Substitutions in an antibody Fv against a MoaD/ThiS family protein from Chitinophagaceae

Target sequence: MDITVLFFGQLAELADTNETVFQSVIDTDALKIQLQQKYPPFADAAYIIAVNKIVTDQNIPLFNGATVALLPPFSGG

Starting Fv, with heavy chain (HC) and light chain (LC) each numbered sequentially: VH: EVQLVESGGGLVQPGGSLRLSCAASGYTKGISWTHWVRQAPGKGLEWVGYNNPNNGYTNYNEKFKGRFTISSDKSKNTAYLQMNSLRAEDTAVYYCSREIRWGGSAYWGQGTLVTVSS VL: DIQMTQSPSSLSASVGDRVTITCRASQAIYNMLAWYQQKPGKAPKLLIYSASTLWTGVPSRFSGSGSGTDFTLTISSLQPEDFATYYCQELISGLDTFGQGTKVEIK

Predicted starting complex, target first:
Amino acid sequence: MDITVLFFGQLAELADTNETVFQSVIDTDALKIQLQQKYPPFADAAYIIAVNKIVTDQNIPLFNGATVALLPPFSGG
Amino acid sequence: EVQLVESGGGLVQPGGSLRLSCAASGYTKGISWTHWVRQAPGKGLEWVGYNNPNNGYTNYNEKFKGRFTISSDKSKNTAYLQMNSLRAEDTAVYYCSREIRWGGSAYWGQGTLVTVSS
Amino acid sequence: DIQMTQSPSSLSASVGDRVTITCRASQAIYNMLAWYQQKPGKAPKLLIYSASTLWTGVPSRFSGSGSGTDFTLTISSLQPEDFATYYCQELISGLDTFGQGTKVEIK
Repeated sequence: MDITVLFFGQLAELADTNETVFQSVIDTDALKIQLQQKYPPFADAAYIIAVNKIVTDQNIPLFNGATVALLPPFSGG
Repeated sequence: EVQLVESGGGLVQPGGSLRLSCAASGYTKGISWTHWVRQAPGKGLEWVGYNNPNNGYTNYNEKFKGRFTISSDKSKNTAYLQMNSLRAEDTAVYYCSREIRWGGSAYWGQGTLVTVSS
Repeated sequence: DIQMTQSPSSLSASVGDRVTITCRASQAIYNMLAWYQQKPGKAPKLLIYSASTLWTGVPSRFSGSGSGTDFTLTISSLQPEDFATYYCQELISGLDTFGQGTKVEIK
């Protein structure tokens, strides 16, 4: 079960990549935990989560093949 | 390089149905979505909906929900737009497009004309 | 639903002019905006994605700016081949709404 995460703006610099894949991620709360484990600077970074083109501020389930975008809060970087 | 070719357009009476096809050739690395976009004569672009062929996720412009269905066949690298209960205002050129990595539609077909007229 | 409003609806300009087209979203779309060029009888072409990033092969006279709700497409020195209609599109509402278009005519 794969979830693709896309990093936008300065978040791509923070992650040193434009995208990555996570496995066995059941929801967005679990994604946040795995994100900071794989990329420690994300423990202190501000970001917006969007799943399949819809911004969410709640914990939602993630299904196989979901695309997640991490966006800077100010969008312009 | 991705090349997209729409087909299935034509003349149909009001109340009729048509199925449009979008055959893709070539390969894009990473995440991509297939969109359907239409343009009535002399008018702007109108988003119809999209489909993610890898997981089947689909979303529609509310205007068309219930009448139009988007699907895909991965084995043929082809997306479909099934249009039912067609009306005169559905007359348009229908494009398929491929969006790459959430960055907008980088690849477009040439369009297929649908004319709904008595 | 997000509404995308372009300004102006049309404009006329001379070769060499700096042309500015604006796009306003009814709510925040961050930097999730694309710009397209469409010539009569042809499919649209992607110019700019993520508000400011040029797509491959797009001339450097095109640039995009803005974030949040207010976005601008600029052509720094208009060329004869830039006669076209320009569209913005938001990519974050799940509905991928287009603006109504801005027609650029060359004098």

All structures and binding outcomes here are computational predictions, and none has been measured.

1. HC I31V gives a large predicted gain over the starting design. In CDR-H1, isoleucine rests against target strand residues T4 and T67, and valine keeps the same partners. The contacts do not explain the gain, though the shorter branched side chain may fit this surface more comfortably. This mutant becomes the current lead.

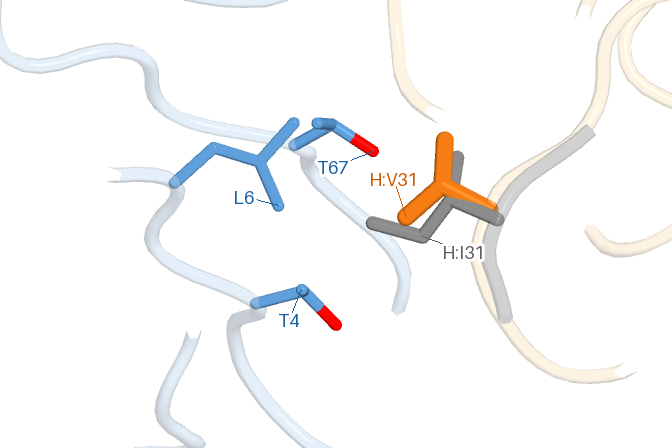
HC I31V beside target T4, L6 and T67, with the old side chain gray, the new one orange and target residues blue. Only one of the repeated predictions is pictured each time, with dashes for its possible hydrogen bonds; a bond that most other predictions lack is treated as absent in the text.

2. HC R101G/LC Y30F is predicted to be very damaging. In the current lead, HC R101 in CDR-H3 forms a salt bridge with target E19, while LC Y30 in CDR-L1 covers target I48, V55, L71 and F74. The mutant cannot be placed reliably on the target. Losing the charge pair is a plausible cause, but the effects of the substitutions cannot be separated.

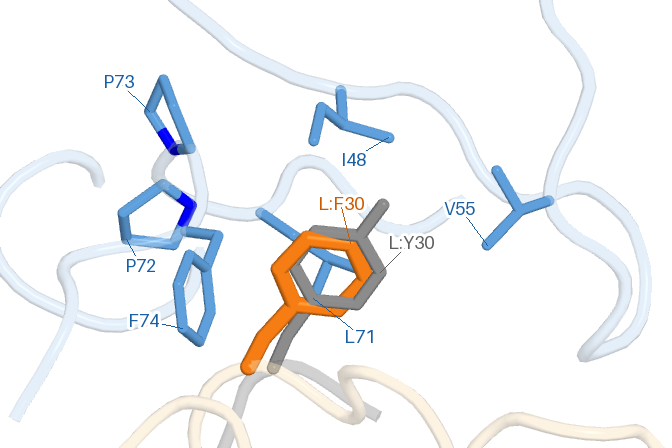
LC Y30F with target I48, V55, L71, P72, P73 and F74.

3. With LC M32F, predicted binding is sharply reduced. Both side chains at this CDR-L1 position touch target F8 and L71, and HC R101 gains contact with target L6. No lost contact accounts for the result; a rigid ring may adapt to this hydrophobic patch less well than flexible methionine.

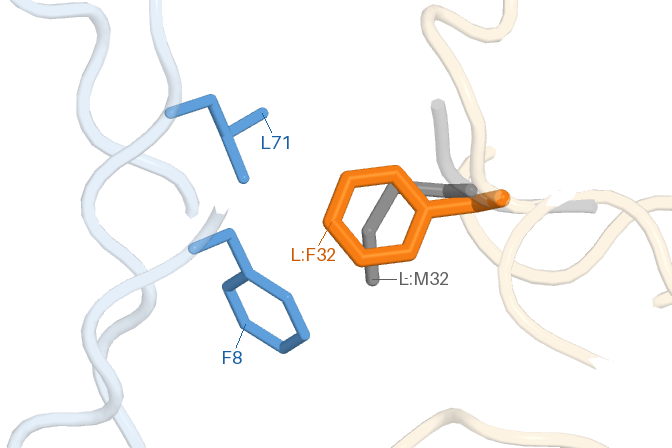
LC M32F with target F8 and L71.

4. LC Y30M produces a large predicted loss. Methionine retains target L71 and F74 and adds P72, but gives up I48 and V55. HC Y50 gains a hydrogen bond to the target N52 backbone, while HC W102 trades target L6, N52 and T67 for L71. The interface appears to shift, unfavorably in this background.

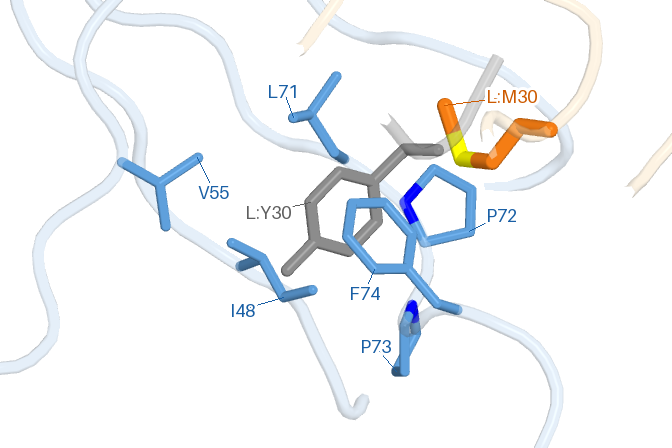
LC Y30M with target I48, V55, L71, P72, P73 and F74.

5. HC N55Y is much less likely to bind, by the model. The CDR-H2 asparagine hydrogen-bonds to the backbone of G65 in a target loop, whereas tyrosine merely leans against that residue. This suggests that a compact polar group suits the loop better than a bulky ring.

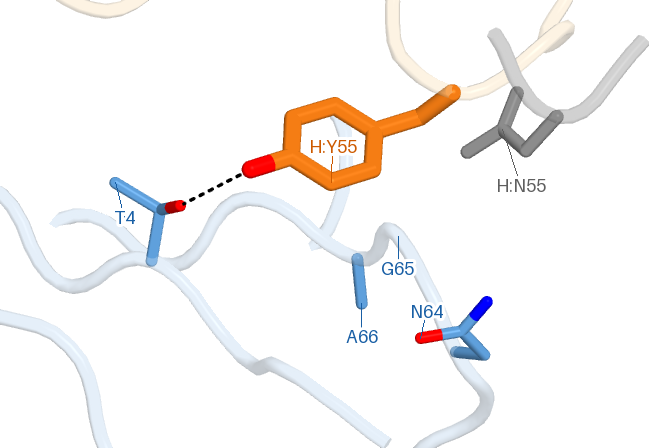
HC N55Y with target T4, N64, G65 and A66.

6. LC G94S is predicted to be very harmful. The CDR-L3 glycine makes a backbone-to-backbone hydrogen bond with target K53, while serine only grazes target K53 and I54. Glycine can adopt backbone angles that other residues resist, so even a small side chain may disturb this loop.

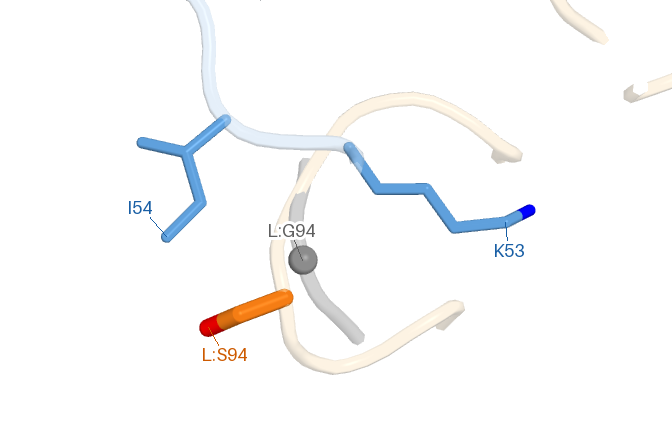
LC G94S with target K53 and I54.

7. For LC I92L, the predicted loss is large. Isoleucine and leucine at this CDR-L3 position both contact target V55, so the contacts offer no explanation. The side chains differ in where they branch, which may matter in this particular arrangement.

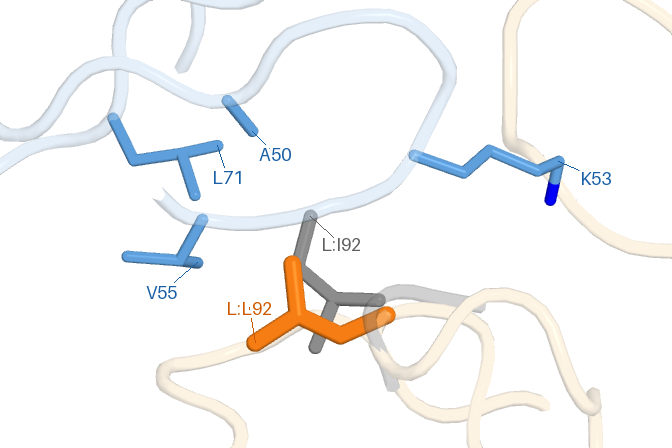
LC I92L with target A50, K53, V55 and L71.

8. HC Y50F reduces predicted binding. Either ring at this CDR-H2 position lies against target K53, but phenylalanine lacks the hydroxyl. Tyrosine hydrogen-bonds to the target N52 backbone in the starting design, though not in the current lead, so losing that option is only a tentative explanation.

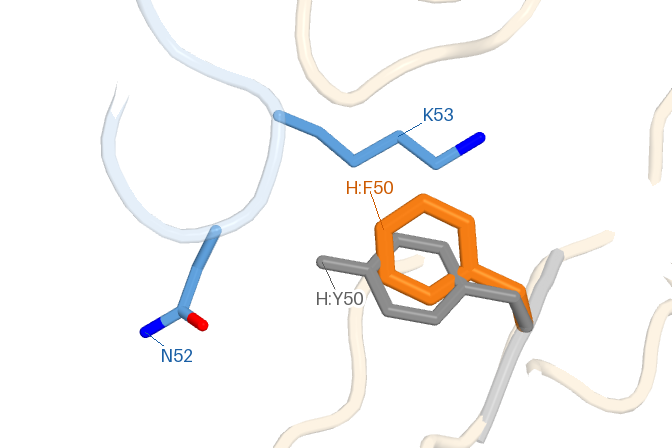
HC Y50F with target N52 and K53.

9. HC N55D/LC Y30M is predicted to be advantageous. HC D55 exchanges the hydrogen bond to target G65 for one to target N52 and nestles against G65 and A66. HC W33 and Y50 also gain hydrogen bonds to target N52, and HC V31 reaches target L6. Meanwhile, LC M30 only brushes target L71 and P72, giving up the broad coverage of tyrosine, and HC W102 leaves target L6, N52 and T67.

Because LC Y30M alone is a predicted loss, aspartate makes the difference in that background, perhaps by completing a polar network around target N52. HC N55D is not tested alone. Both substitutions carry forward as the current lead.

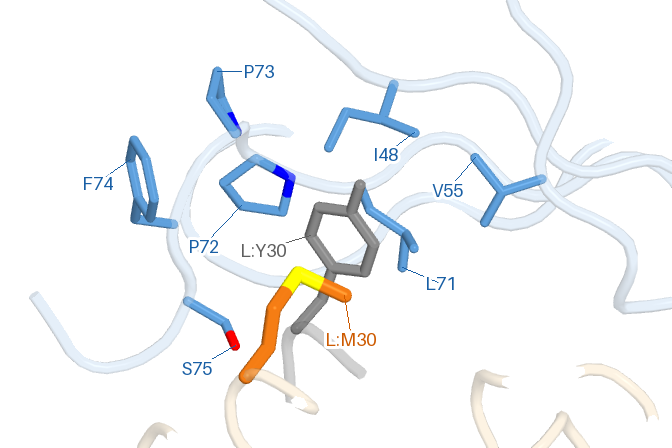
LC Y30M with target I48, V55, L71, P72, P73, F74 and S75.

10. Predicted binding falls steeply with HC D55V. Valine's side chain cannot reproduce aspartate's hydrogen bond to target N52, and the model finds no dependable binding arrangement. Like the earlier tyrosine, it points to a need for a small polar residue beside target G65 and A66.

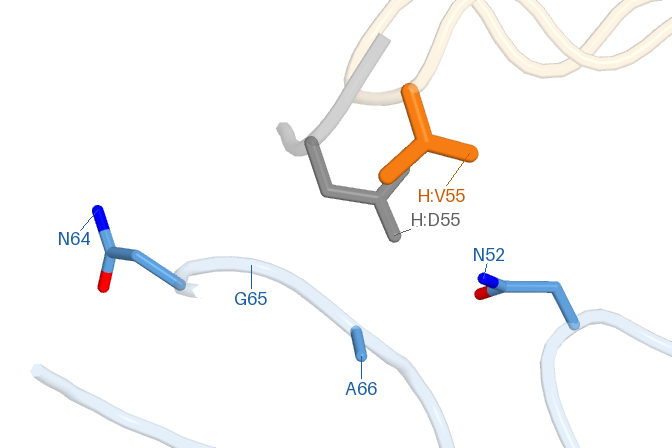
HC D55V with target N52, N64, G65 and A66.

11. HC Y50S is predicted to be highly damaging. Tyrosine now both hydrogen-bonds to the target N52 backbone and flanks K53, while serine makes no lasting contact. HC W33 also loses its bond to target N52, and new hydrophobic contacts elsewhere do not compensate. Together with HC Y50F, this suggests that both ring and hydroxyl matter.

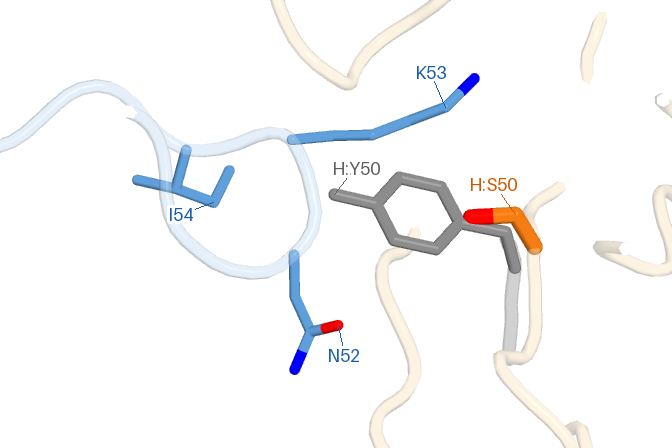
HC Y50S with target N52, K53 and I54.

12. LC I92L is predicted to be tolerated in this background, with essentially no change. Leucine contacts target F74 in place of V55, possibly a fair exchange now that LC Y30 no longer covers F74. The contrast with mutant 7 shows that a substitution's effect can depend on the rest of the design. The current lead keeps isoleucine.

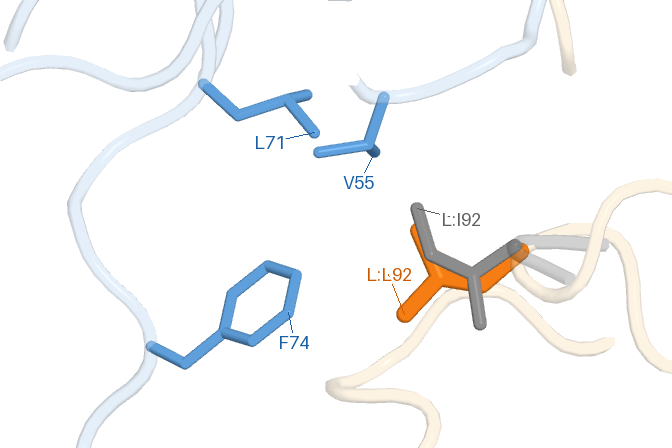
LC I92L with target V55, L71 and F74.

13. HC W102E brings a large predicted loss. The CDR-H3 tryptophan spans target F8, A50, K53, A69 and L71, and with glutamate the complex has no trustworthy model. A short, charged side chain is probably a poor match for this mostly nonpolar surface, despite the nearby lysine.

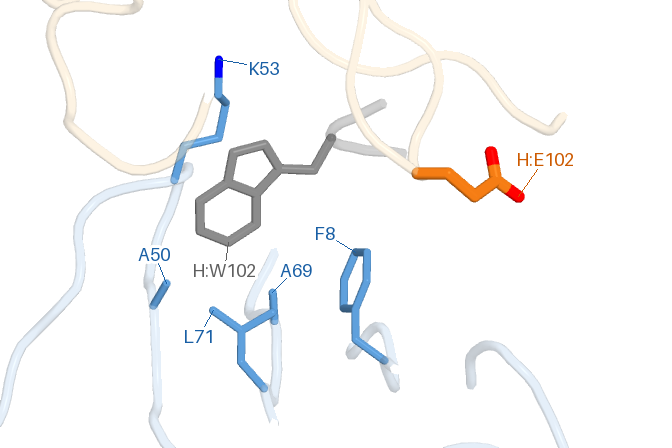
HC W102E laid onto the earlier design's pose, with target F8, A50, K53, A69 and L71.

14. By the model, LC G94P is far less likely to bind. Glycine only skims target K53 and I54 in the current lead, and proline makes firmer contact with I54. That contact is evidently insufficient, perhaps because proline restricts a backbone that needs glycine's freedom.

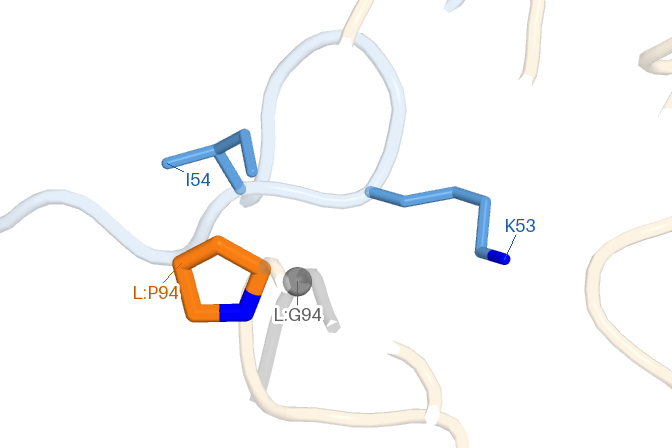
LC G94P with target K53 and I54.

15. LC N31H is predicted to be harmless, leaving binding about unchanged. Neither side chain at this CDR-L1 position engages the target consistently, which fits the neutral result. The substitution is not retained.

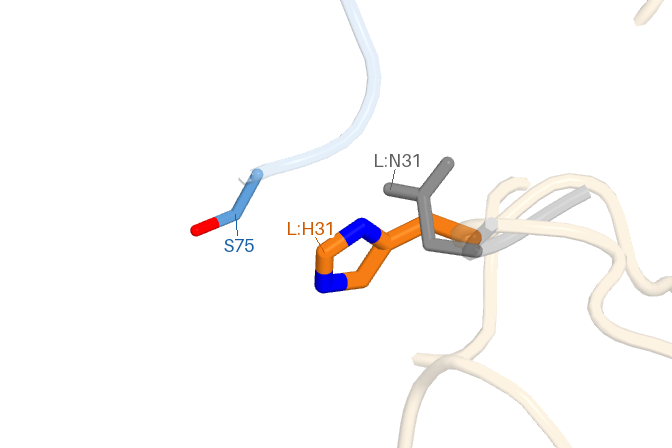
LC N31H with target S75.

16. With HC V31I/LC G94Y, predicted binding is greatly reduced. HC I31 loses valine's contacts with target T4, L6 and T67, while LC Y94 settles against target I54. HC W102 also loses target L71, and LC I92 loses target V55. Earlier mutants favor HC V31 and LC G94, so either substitution, or both, could be responsible.

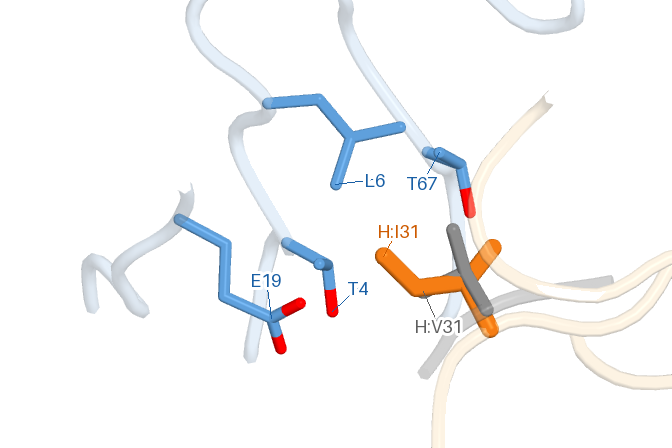
HC V31I with target T4, L6, E19 and T67.

17. HC W102F is predicted to be strongly harmful. Phenylalanine keeps target F8, K53 and A69 and adds L6, but misses A50 and L71. The LC picks up hydrophobic contacts, while HC W33 loses its hydrogen bond to target N52. An aromatic ring alone seems insufficient; tryptophan's larger surface may hold the surrounding residues in position.

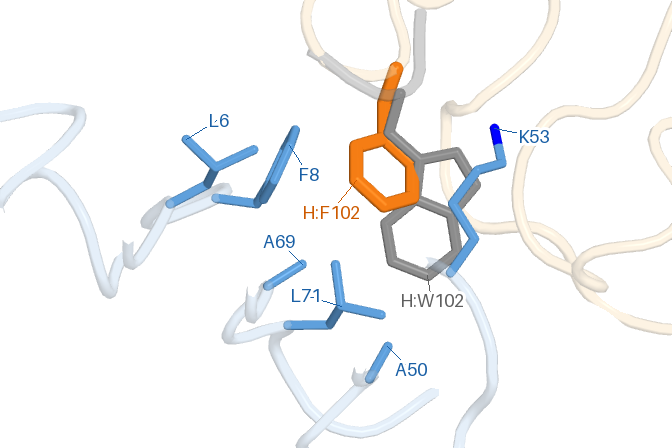
HC W102F with target L6, F8, A50, K53, A69 and L71.

18. HC S32Y improves predicted binding. Neither serine nor tyrosine at this CDR-H1 position makes a persistent target contact, so direct interactions do not explain the gain. Tyrosine might steady the loop carrying HC V31 and W33. This mutant becomes the current lead.

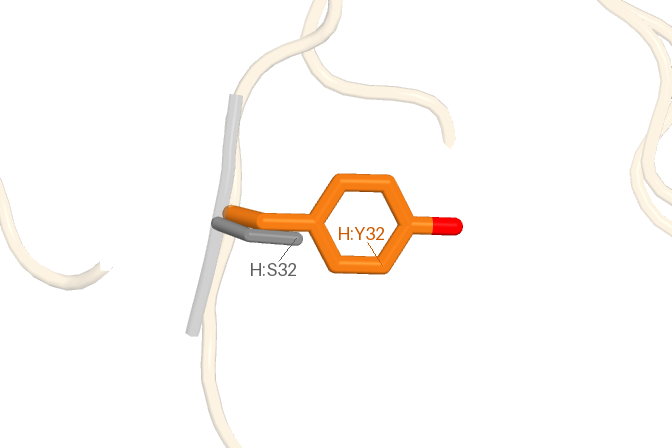
HC S32Y, with no target residue close enough to be drawn.

The best design overall carries HC I31V/S32Y/N55D and LC Y30M. It has a confidently modelled interface and a large predicted gain over the start.

Final sequence: VH: EVQLVESGGGLVQPGGSLRLSCAASGYTKGVYWTHWVRQAPGKGLEWVGYNNPNDGYTNYNEKFKGRFTISSDKSKNTAYLQMNSLRAEDTAVYYCSREIRWGGSAYWGQGTLVTVSS VL: DIQMTQSPSSLSASVGDRVTITCRASQAIMNMLAWYQQKPGKAPKLLIYSASTLWTGVPSRFSGSGSGTDFTLTISSLQPEDFATYYCQELISGLDTFGQGTKVEIK

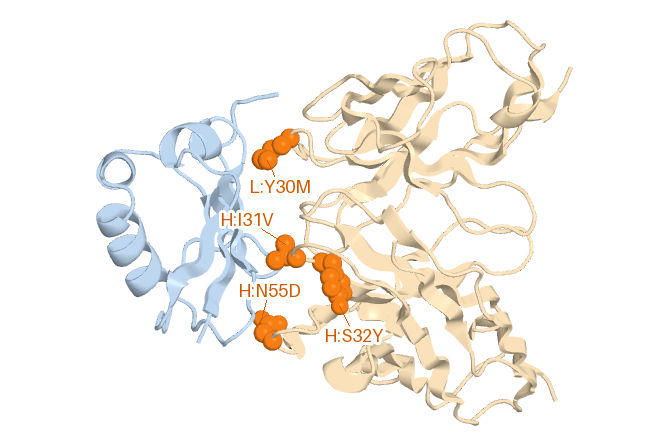
The final complex, with the target pale blue, the binder pale orange and side chains that differ from the start shown as orange spheres.

The predictions favor a binder that covers the target's nonpolar strand surface while meeting the polar groups of its adjacent loops. HC W102 supplies a large aromatic surface over target F8, A50, A69 and L71, and HC 31 does best with a compact valine against target T4, L6 and T67. Target N52 draws hydrogen bonds from HC W33, Y50, N52 and D55, with a full tyrosine preferred at HC 50 and a small polar residue at HC 55. Target K53 pairs with acidic HC E99 and LC D96, and target E19 with basic HC R101, although these salt bridges are not tested individually.

The predictions also favor flexible methionine at LC 32, glycine at LC 94 and, away from direct contact, tyrosine at HC 32. LC 30 and LC 92 provide hydrophobic contacts near target F74 and V55, but their preferences depend on context, and LC M30 is supported only alongside HC D55. The changes to avoid, by the model, are shrinking or charging HC W102, trimming HC Y50, placing a bulky or nonpolar residue at HC 55, putting phenylalanine at LC 32, and replacing LC G94.